# A two-helix minibinder against a Salinibacter DUF6884 protein

A lysine projects from a surface loop of the DUF6884 domain-containing protein of Salinibacter sp. 10B, offering a binder a positive charge at its tip and a hydrocarbon stalk to lean on. The site stretches from this loop, past a methionine, to a glutamine-rich helix. Facing it is a 69-residue minibinder with two helices. All structures and binding effects described here are computed, and none is measured.

Target sequence: MTKRVALVSCVKSKQLRSARAADLYTSPLFLGFRAYAEAVADEWFILSAKHGLLAPGDVVAPYETTLNKAGVAERRRWAERVQEQLLEVLTPGSDVVILAGQRYREHLVPFLRELGHSVAIPLEGLQMGQQLQWLNAWREGSILHN

Starting binder: MTMDEEFEENQKEYEKFEKQYNKRMDEYDKMSPEEKNPKEYKKLQEEYDKNYDKFADFFEYYYYWKQSQ

Folding the sequences together gives this model.
Amino acid sequence: MTKRVALVSCVKSKQLRSARAADLYTSPLFLGFRAYAEAVADEWFILSAKHGLLAPGDVVAPYETTLNKAGVAERRRWAERVQEQLLEVLTPGSDVVILAGQRYREHLVPFLRELGHSVAIPLEGLQMGQQLQWLNAWREGSILHN
Amino acid sequence: MTMDEEFEENQKEYEKFEKQYNKRMDEYDKMSPEEKNPKEYKKLQEEYDKNYDKFADFFEYYYYWKQSQ
């Protein structure tokens, strides 16, 4: 049986105190990503700019780090860390769904495909506002539940 | 201007903002260690945060407005 895994990017807006990683991020974008991931995947993880790969139950403190402002070298180092973490958690031949912007996925997608995973990027090519529209439509049952 | 027209305008401006930021950061990343100025790096990041917050505020507002329609 093929395992489905969702990777969800962190967002800027966070709780003021430590929380489970799944509960730390407060923006509607993250809430939509979480809802989608929990609906379509067997497992999901958070791509944290500070921590790399987080399980939803990991307790973490709020932080300000973001990959969206990072330069090339910083993004490469981050991606290498995440690649090592992914090797520890992914079953061979998994179906991976990525809900993350280009800066988070740019070095993960080729890596995952080379290892033999399938990779889907449902919101590929969409900007922030369009991503929110897509998630809104999905929640209303128009995209995936027909 | 309608909210849907304002959304389209903000989409265009967000794309322009992101492209300009990426270009400036790429130029900074190509500098040698001696050429890199931490003050300029911090300024680029502050400009990113200011613009990101403006666009995020609008898109989140539009998102909730759309749900109420």

Every swap is in the binder. Each mutant is built on, and compared with, the working design, the best one so far.

## The K69 loop

Problem: What happens when the starting design takes D29Y in helix 1 and D49N in helix 2?

Solution: The pair is predicted to weaken binding and is dropped. Y29 lies against target A70 and G71 and hydrogen-bonds to the loop's backbone, but the bond D29 makes to the backbone of target V72 disappears. Uncharged N49 keeps only a hydrogen bond to target K69, where D49 forms a salt bridge. Either loss could outweigh the new contacts.

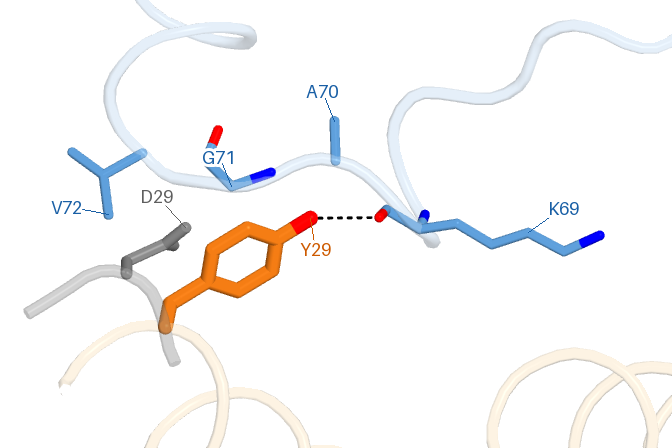
D29Y beside target K69, A70, G71 and V72, with the old side chain gray, the new one orange and target residues blue. Only one of the repeated predictions is pictured each time, with dashes for its possible hydrogen bonds; only those that persist from model to model count as bonds in the text.

Problem: How do D49Q and Q67H, both in helix 2, fare?

Solution: This mutant ranks worse, so the starting design stays. H67 preserves the hydrogen bond to target N136 and adds some packing. Q49 reaches target K69 but, like asparagine, cannot pair with its charge. The recurring loss of that salt bridge is a plausible cause.

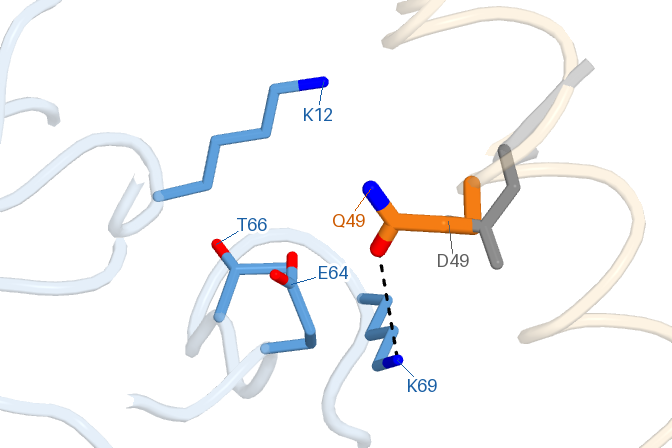
D49Q with target K12, E64, T66 and K69.

## The G129 helix and the opposite edge

Problem: What do Q11E in helix 1 and Y62W in helix 2 do?

Solution: They are predicted to boost binding, and this mutant becomes the working design. Q11 rests on target Q130, whereas E11 hydrogen-bonds to the backbone of target G129. A carboxylate suits the first turn of a helix, where backbone NH groups lack partners. W62 covers target Q133 as the tyrosine does. Binder Y41 and Q45 also gain backbone bonds to the target's K69 loop, so the credit cannot be assigned to one change.

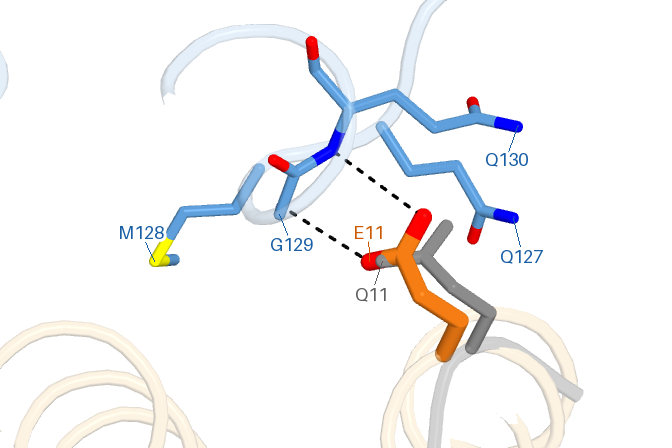
Q11E with target Q127, M128, G129 and Q130.

Problem: What follows from Y21L in helix 1 and E60I in helix 2?

Solution: Predicted binding diminishes, and neither swap is kept. Y21 packs against target K69 and hydrogen-bonds to its backbone, while the shorter leucine, with no hydroxyl, has no lasting contact. I60 touches target P28 just as the glutamate does. Binder Y63 also loses its bond to target R139, so the cost may come from both edges of the site.

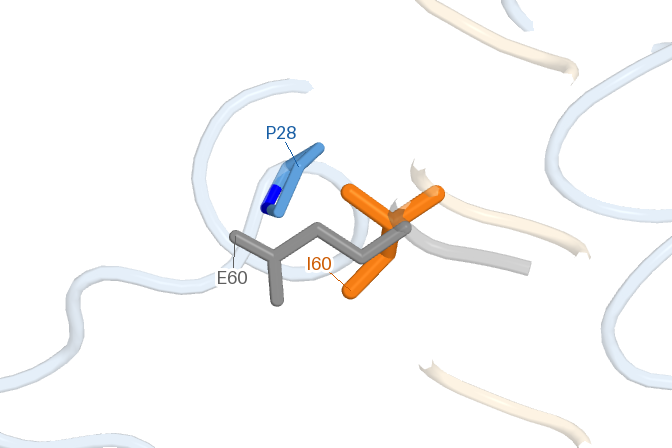
E60I next to target P28.

Problem: How does the working design respond to F7T, Y48H and Q67K?

Solution: It ranks far worse, and the swaps are discarded. No reliable bound arrangement emerges, so the new contacts are unknown. In the working design, F7 covers target G129 and Q133, Y48 lies along target N68 and K69, and Q67 only grazes the target. Shrinking aromatic side chains at separate parts of the interface may remove too much support.

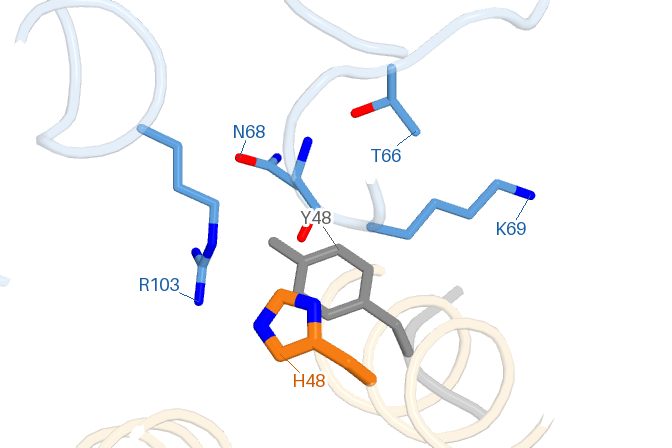
Y48H with target T66, N68, K69 and R103.

Problem: What is the effect of Q45D and W62Y in helix 2?

Solution: The pair is predicted to be neutral, leaving the working design unchanged. D45 trades the glutamine's hydrogen bond to the backbone of target K69 for a salt bridge with its side chain, while binder Y21 loses its own bond to that backbone. These changes may cancel. Either ring at position 62 covers target Q133.

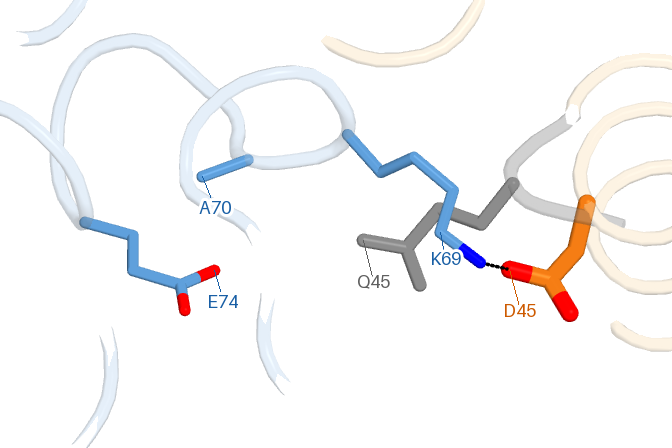
Q45D with target K69, A70 and E74.

Problem: What comes of combining F7M, E11W and Q67T?

Solution: The combination is predicted to be strongly deleterious and is set aside. M7 fails to hold the phenylalanine's place on target G129 and Q133. W11 finds target Q127 and M128 but gives up the backbone bond to G129, and binder Y14 and Y52 slip off M128. T67 makes no lasting contact. Glycine leaves a flat patch that a ring probably covers better than a flexible chain.

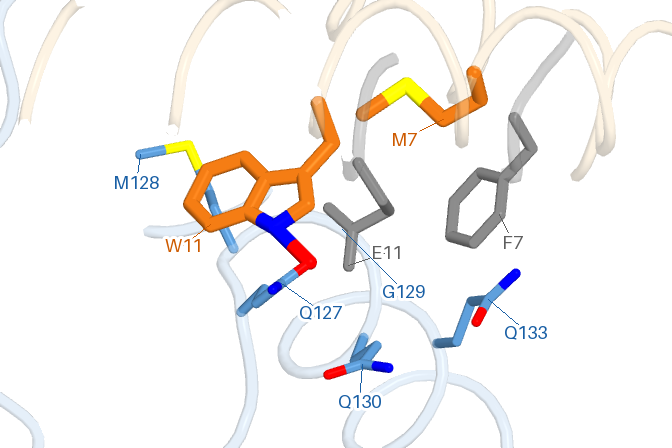
E11W and F7M with target Q127, M128, G129, Q130 and Q133.

Problem: How do E11Q, Q45F and Y61K fare together?

Solution: Binding is predicted to weaken sharply, so none is kept. Q11 still packs against target G129 and bonds to the backbone of Q130, and position 61 stays off the target. F45 touches target K69 but cannot hydrogen-bond to its backbone, and binder Y21 lets go of that lysine. A bulky nonpolar ring may fit this polar loop poorly, though it is not tested alone.

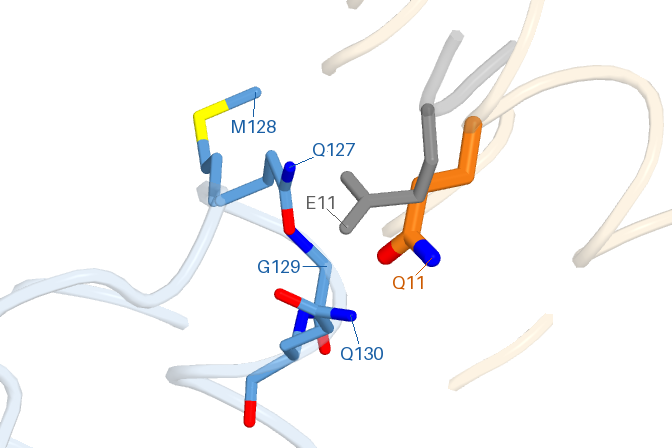
E11Q with target Q127, M128, G129 and Q130.

## Around M128 and the lysines

Problem: What do Y52V and Y63S in helix 2 do?

Solution: They are predicted to diminish binding, and the working design stands. V52 no longer reaches target M128. Y63 spans target P28, L132 and N136 and hydrogen-bonds to R139, whereas serine only brushes P28 and N136. Both smaller side chains probably leave nonpolar target surface uncovered.

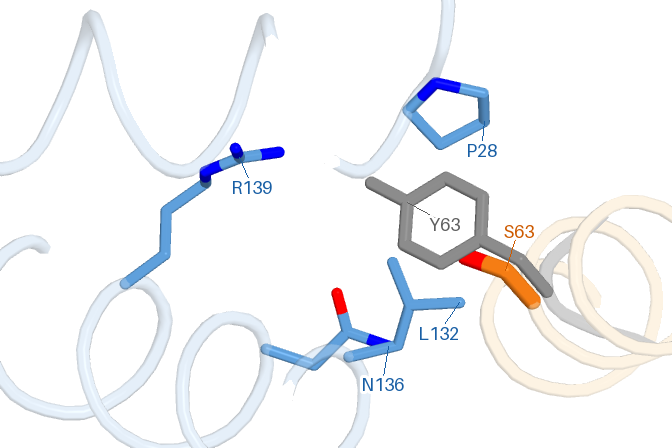
Y63S with target P28, L132, N136 and R139.

Problem: What happens with Y48R and D53N, also in helix 2?

Solution: The mutant ranks much worse and is dropped. R48 still packs along target N68 and K69, but brings a positive charge up to the lysine. N53 stays against target K12 without the aspartate's salt bridge. With packing largely preserved, the likely explanation is a poorer charge match to these lysines.

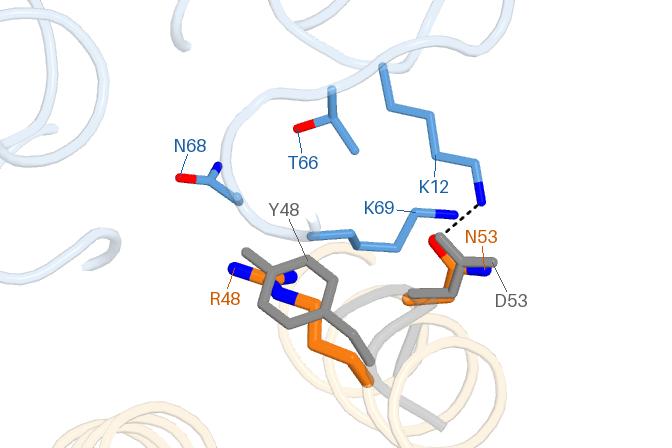
Y48R and D53N with target K12, T66, N68 and K69.

Problem: What is the effect of E6L in helix 1 with Y41K and Q45D in helix 2?

Solution: The trio is predicted to strengthen binding and gives the new working design. Position 6 stays off the target. Y41 hydrogen-bonds to target E74 and the backbone of G71, while K41 bonds to the backbone of K69 instead. D45 packs against K69, putting a negative charge nearby. Binder Y48 gains a bond to target N68, and Y21 loses hold of K69. These trades do not clearly explain the gain, and Q45D is neutral in its earlier pairing with W62Y.

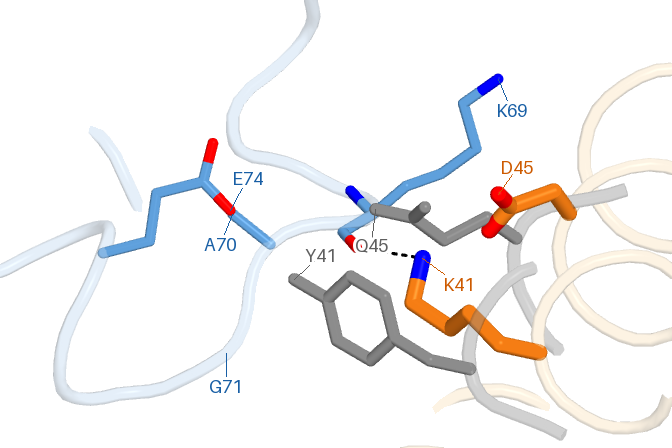
Y41K and Q45D with target K69, A70, G71 and E74.

Problem: How do Y14G and M25Y in helix 1 fare with A56W in helix 2?

Solution: Predicted binding falls steeply, and all are discarded. Y25 adds backbone bonds to target K69 and G71, and W56 reaches target V11, S27 and M128. However, G14 abandons M128, and binder Y52 loses that methionine too. Glycine may destabilize helix 1, and tryptophan may crowd a space that alanine fits.

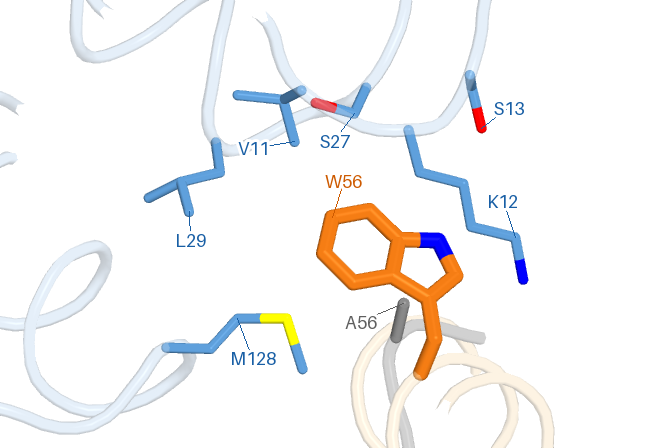
A56W with target V11, K12, S27 and M128.

## The stretch from Q127 to R139

Problem: What follows from E11Q, E18I and W62Y?

Solution: The ranking is about the same, so the working design stays. Q11 rests on target Q130 without the glutamate's backbone bonds, Y62 only skims target Q133, and position 18 has no lasting contact either way. Binder Q67 gains a bond to target N136. Undoing both earlier swaps at 11 and 62 costs little here, suggesting that neither is essential in this setting.

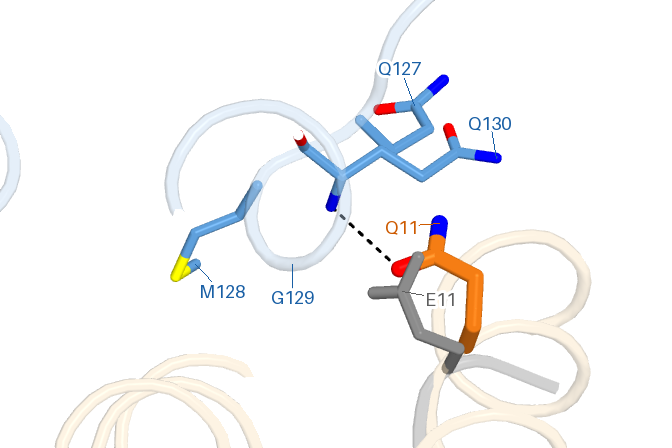
E11Q with target Q127, M128, G129 and Q130.

Problem: What does E11Q do alongside M3F and D57A?

Solution: No real change in binding is predicted, and the swaps are not kept. F3 stays off the target, and A57 gives up only a faint touch on target K12. Q11 hydrogen-bonds to target Q127, as binder E18 now does, perhaps making up for the lost backbone bonds. Glutamine is tolerated again, which points to Q45F or Y61K as the trouble in the earlier mutant containing them.

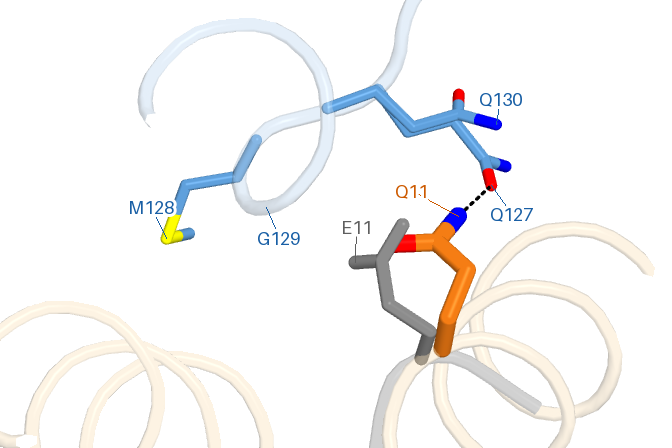
E11Q near target Q127, M128, G129 and Q130.

Problem: What happens with F7D and E15P in helix 1 and Y52F in helix 2?

Solution: They are predicted to be highly deleterious and are dropped. D7 hardly reaches target G129 and Q133. P15 still touches target Q127, but proline lacks the backbone NH that a helix needs. F52 keeps target K12 and M128 while losing V11. The missing ring at 7 and a distorted helix seem likelier causes than the missing hydroxyl at 52.

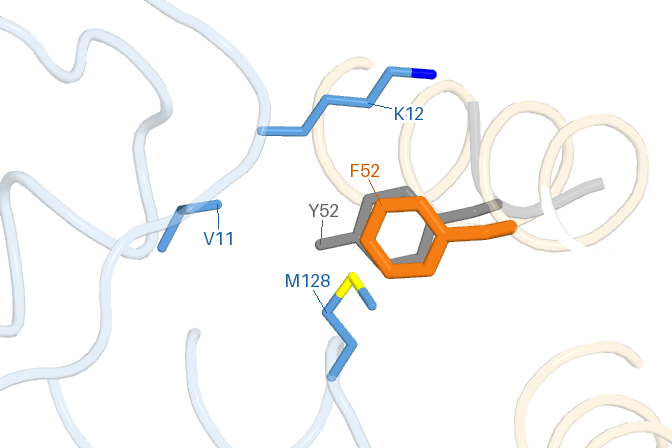
Y52F with target V11, K12 and M128.

Problem: How does N10Q in helix 1 combine with W62Y?

Solution: The pair is predicted to be neutral, and the working design holds. Neither amide at position 10 settles on the target. Tyrosine takes over the tryptophan's packing on target Q133, and binder Q67 picks up a bond to target N136. Either ring appears adequate here.

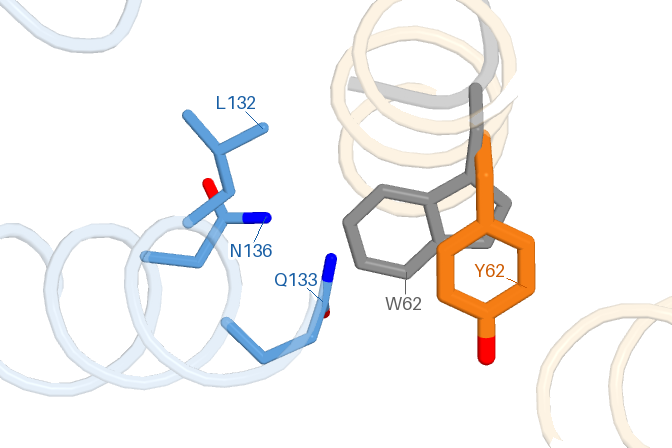
W62Y with target L132, Q133 and N136.

Problem: What do E15R in helix 1 and Q67E at the end of helix 2 do?

Solution: This mutant ranks about level with the working design and does not replace it. R15 packs against target Q127 as the glutamate does, despite the reversed charge. E67 forms a salt bridge with target R139, while binder Y63 loses contact with target L132. That loss may offset the bridge, or an ion pair at the rim may simply add little.

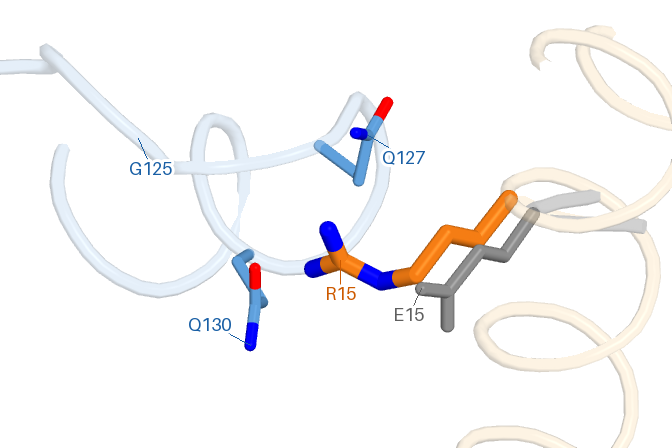
E15R with target G125, Q127 and Q130.

## The edges at V72 and Q130

Problem: What comes of D26P and D29E in helix 1 with D49Y in helix 2?

Solution: A large drop in binding is predicted, so none is carried forward. P26 loses the salt bridge to target R103 and may bend the helix. The longer E29 touches target G71 but misses the backbone of V72. Y49 contacts target E64, T66 and K69, yet cannot form the aspartate's salt bridge. Binder D45 takes up that bridge, apparently without making good the combined losses.

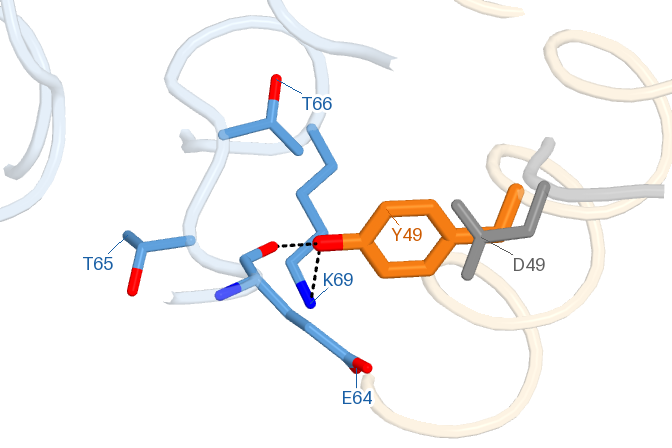
D49Y with target E64, T65, T66 and K69.

Problem: How do E11Y, D29A and K66E fare?

Solution: The mutant ranks worse, and the working design is retained. Y11 packs and hydrogen-bonds with target Q127 and Q130 in place of the glutamate's bonds to the G129 and Q130 backbone. Binder E66 gains a bond to target N136. A29 hardly touches target G71 and loses the bond to V72. Every replacement of D29 loses that bond and ranks lower, suggesting that it matters, although other swaps always accompany it.

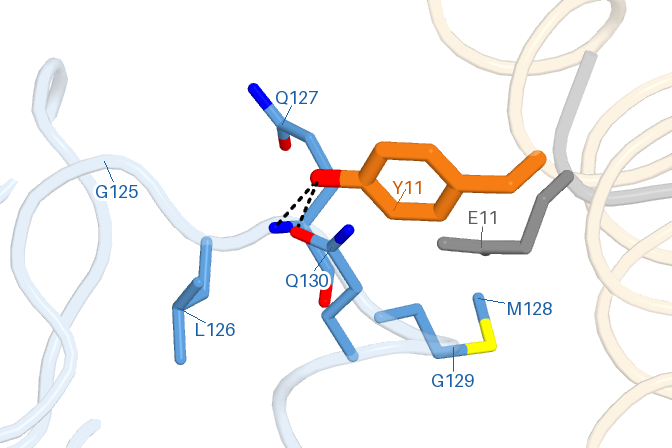
E11Y with target Q127, M128, G129 and Q130.

## The whole interface

The best design carries E6L, Q11E, Y41K, Q45D and Y62W. It ranks far better than the start, and its interface is predicted with confidence.

Final binder: MTMDELFEENEKEYEKFEKQYNKRMDEYDKMSPEEKNPKEKKKLDEEYDKNYDKFADFFEYWYYWKQSQ

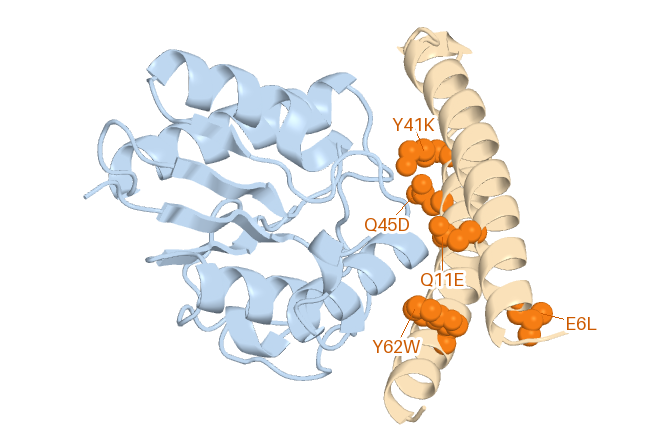
The final complex, with the target pale blue, the binder pale orange and side chains that differ from the start as orange spheres.

The predictions favor aromatic cover over the middle of the site and the target's glutamine-rich helix. Binder F7 lies on target G129 and Q133, binder Y14, Y52 and F59 surround target M128, and binder Y63 spans target P28, L132 and N136. Position 56 appears to suit a small side chain. Position 62 accepts tryptophan or tyrosine, and position 11 glutamate or glutamine.

On the polar side, they favor aspartates: binder D49 for target K69, D53 for target K12, D26 for target R103 and D29 for the backbone of target V72. Binder Y48 lines target N68 and K69, with K41 and D45 completing the contacts to that loop.

Since all swaps come in groups, these preferences are inferences. The predictions argue against removing the rings or those aspartates, placing arginine at 48 or a bulky ring at 45, and putting proline or glycine within helix 1. Extra contacts at the rim do not appear to repay such changes.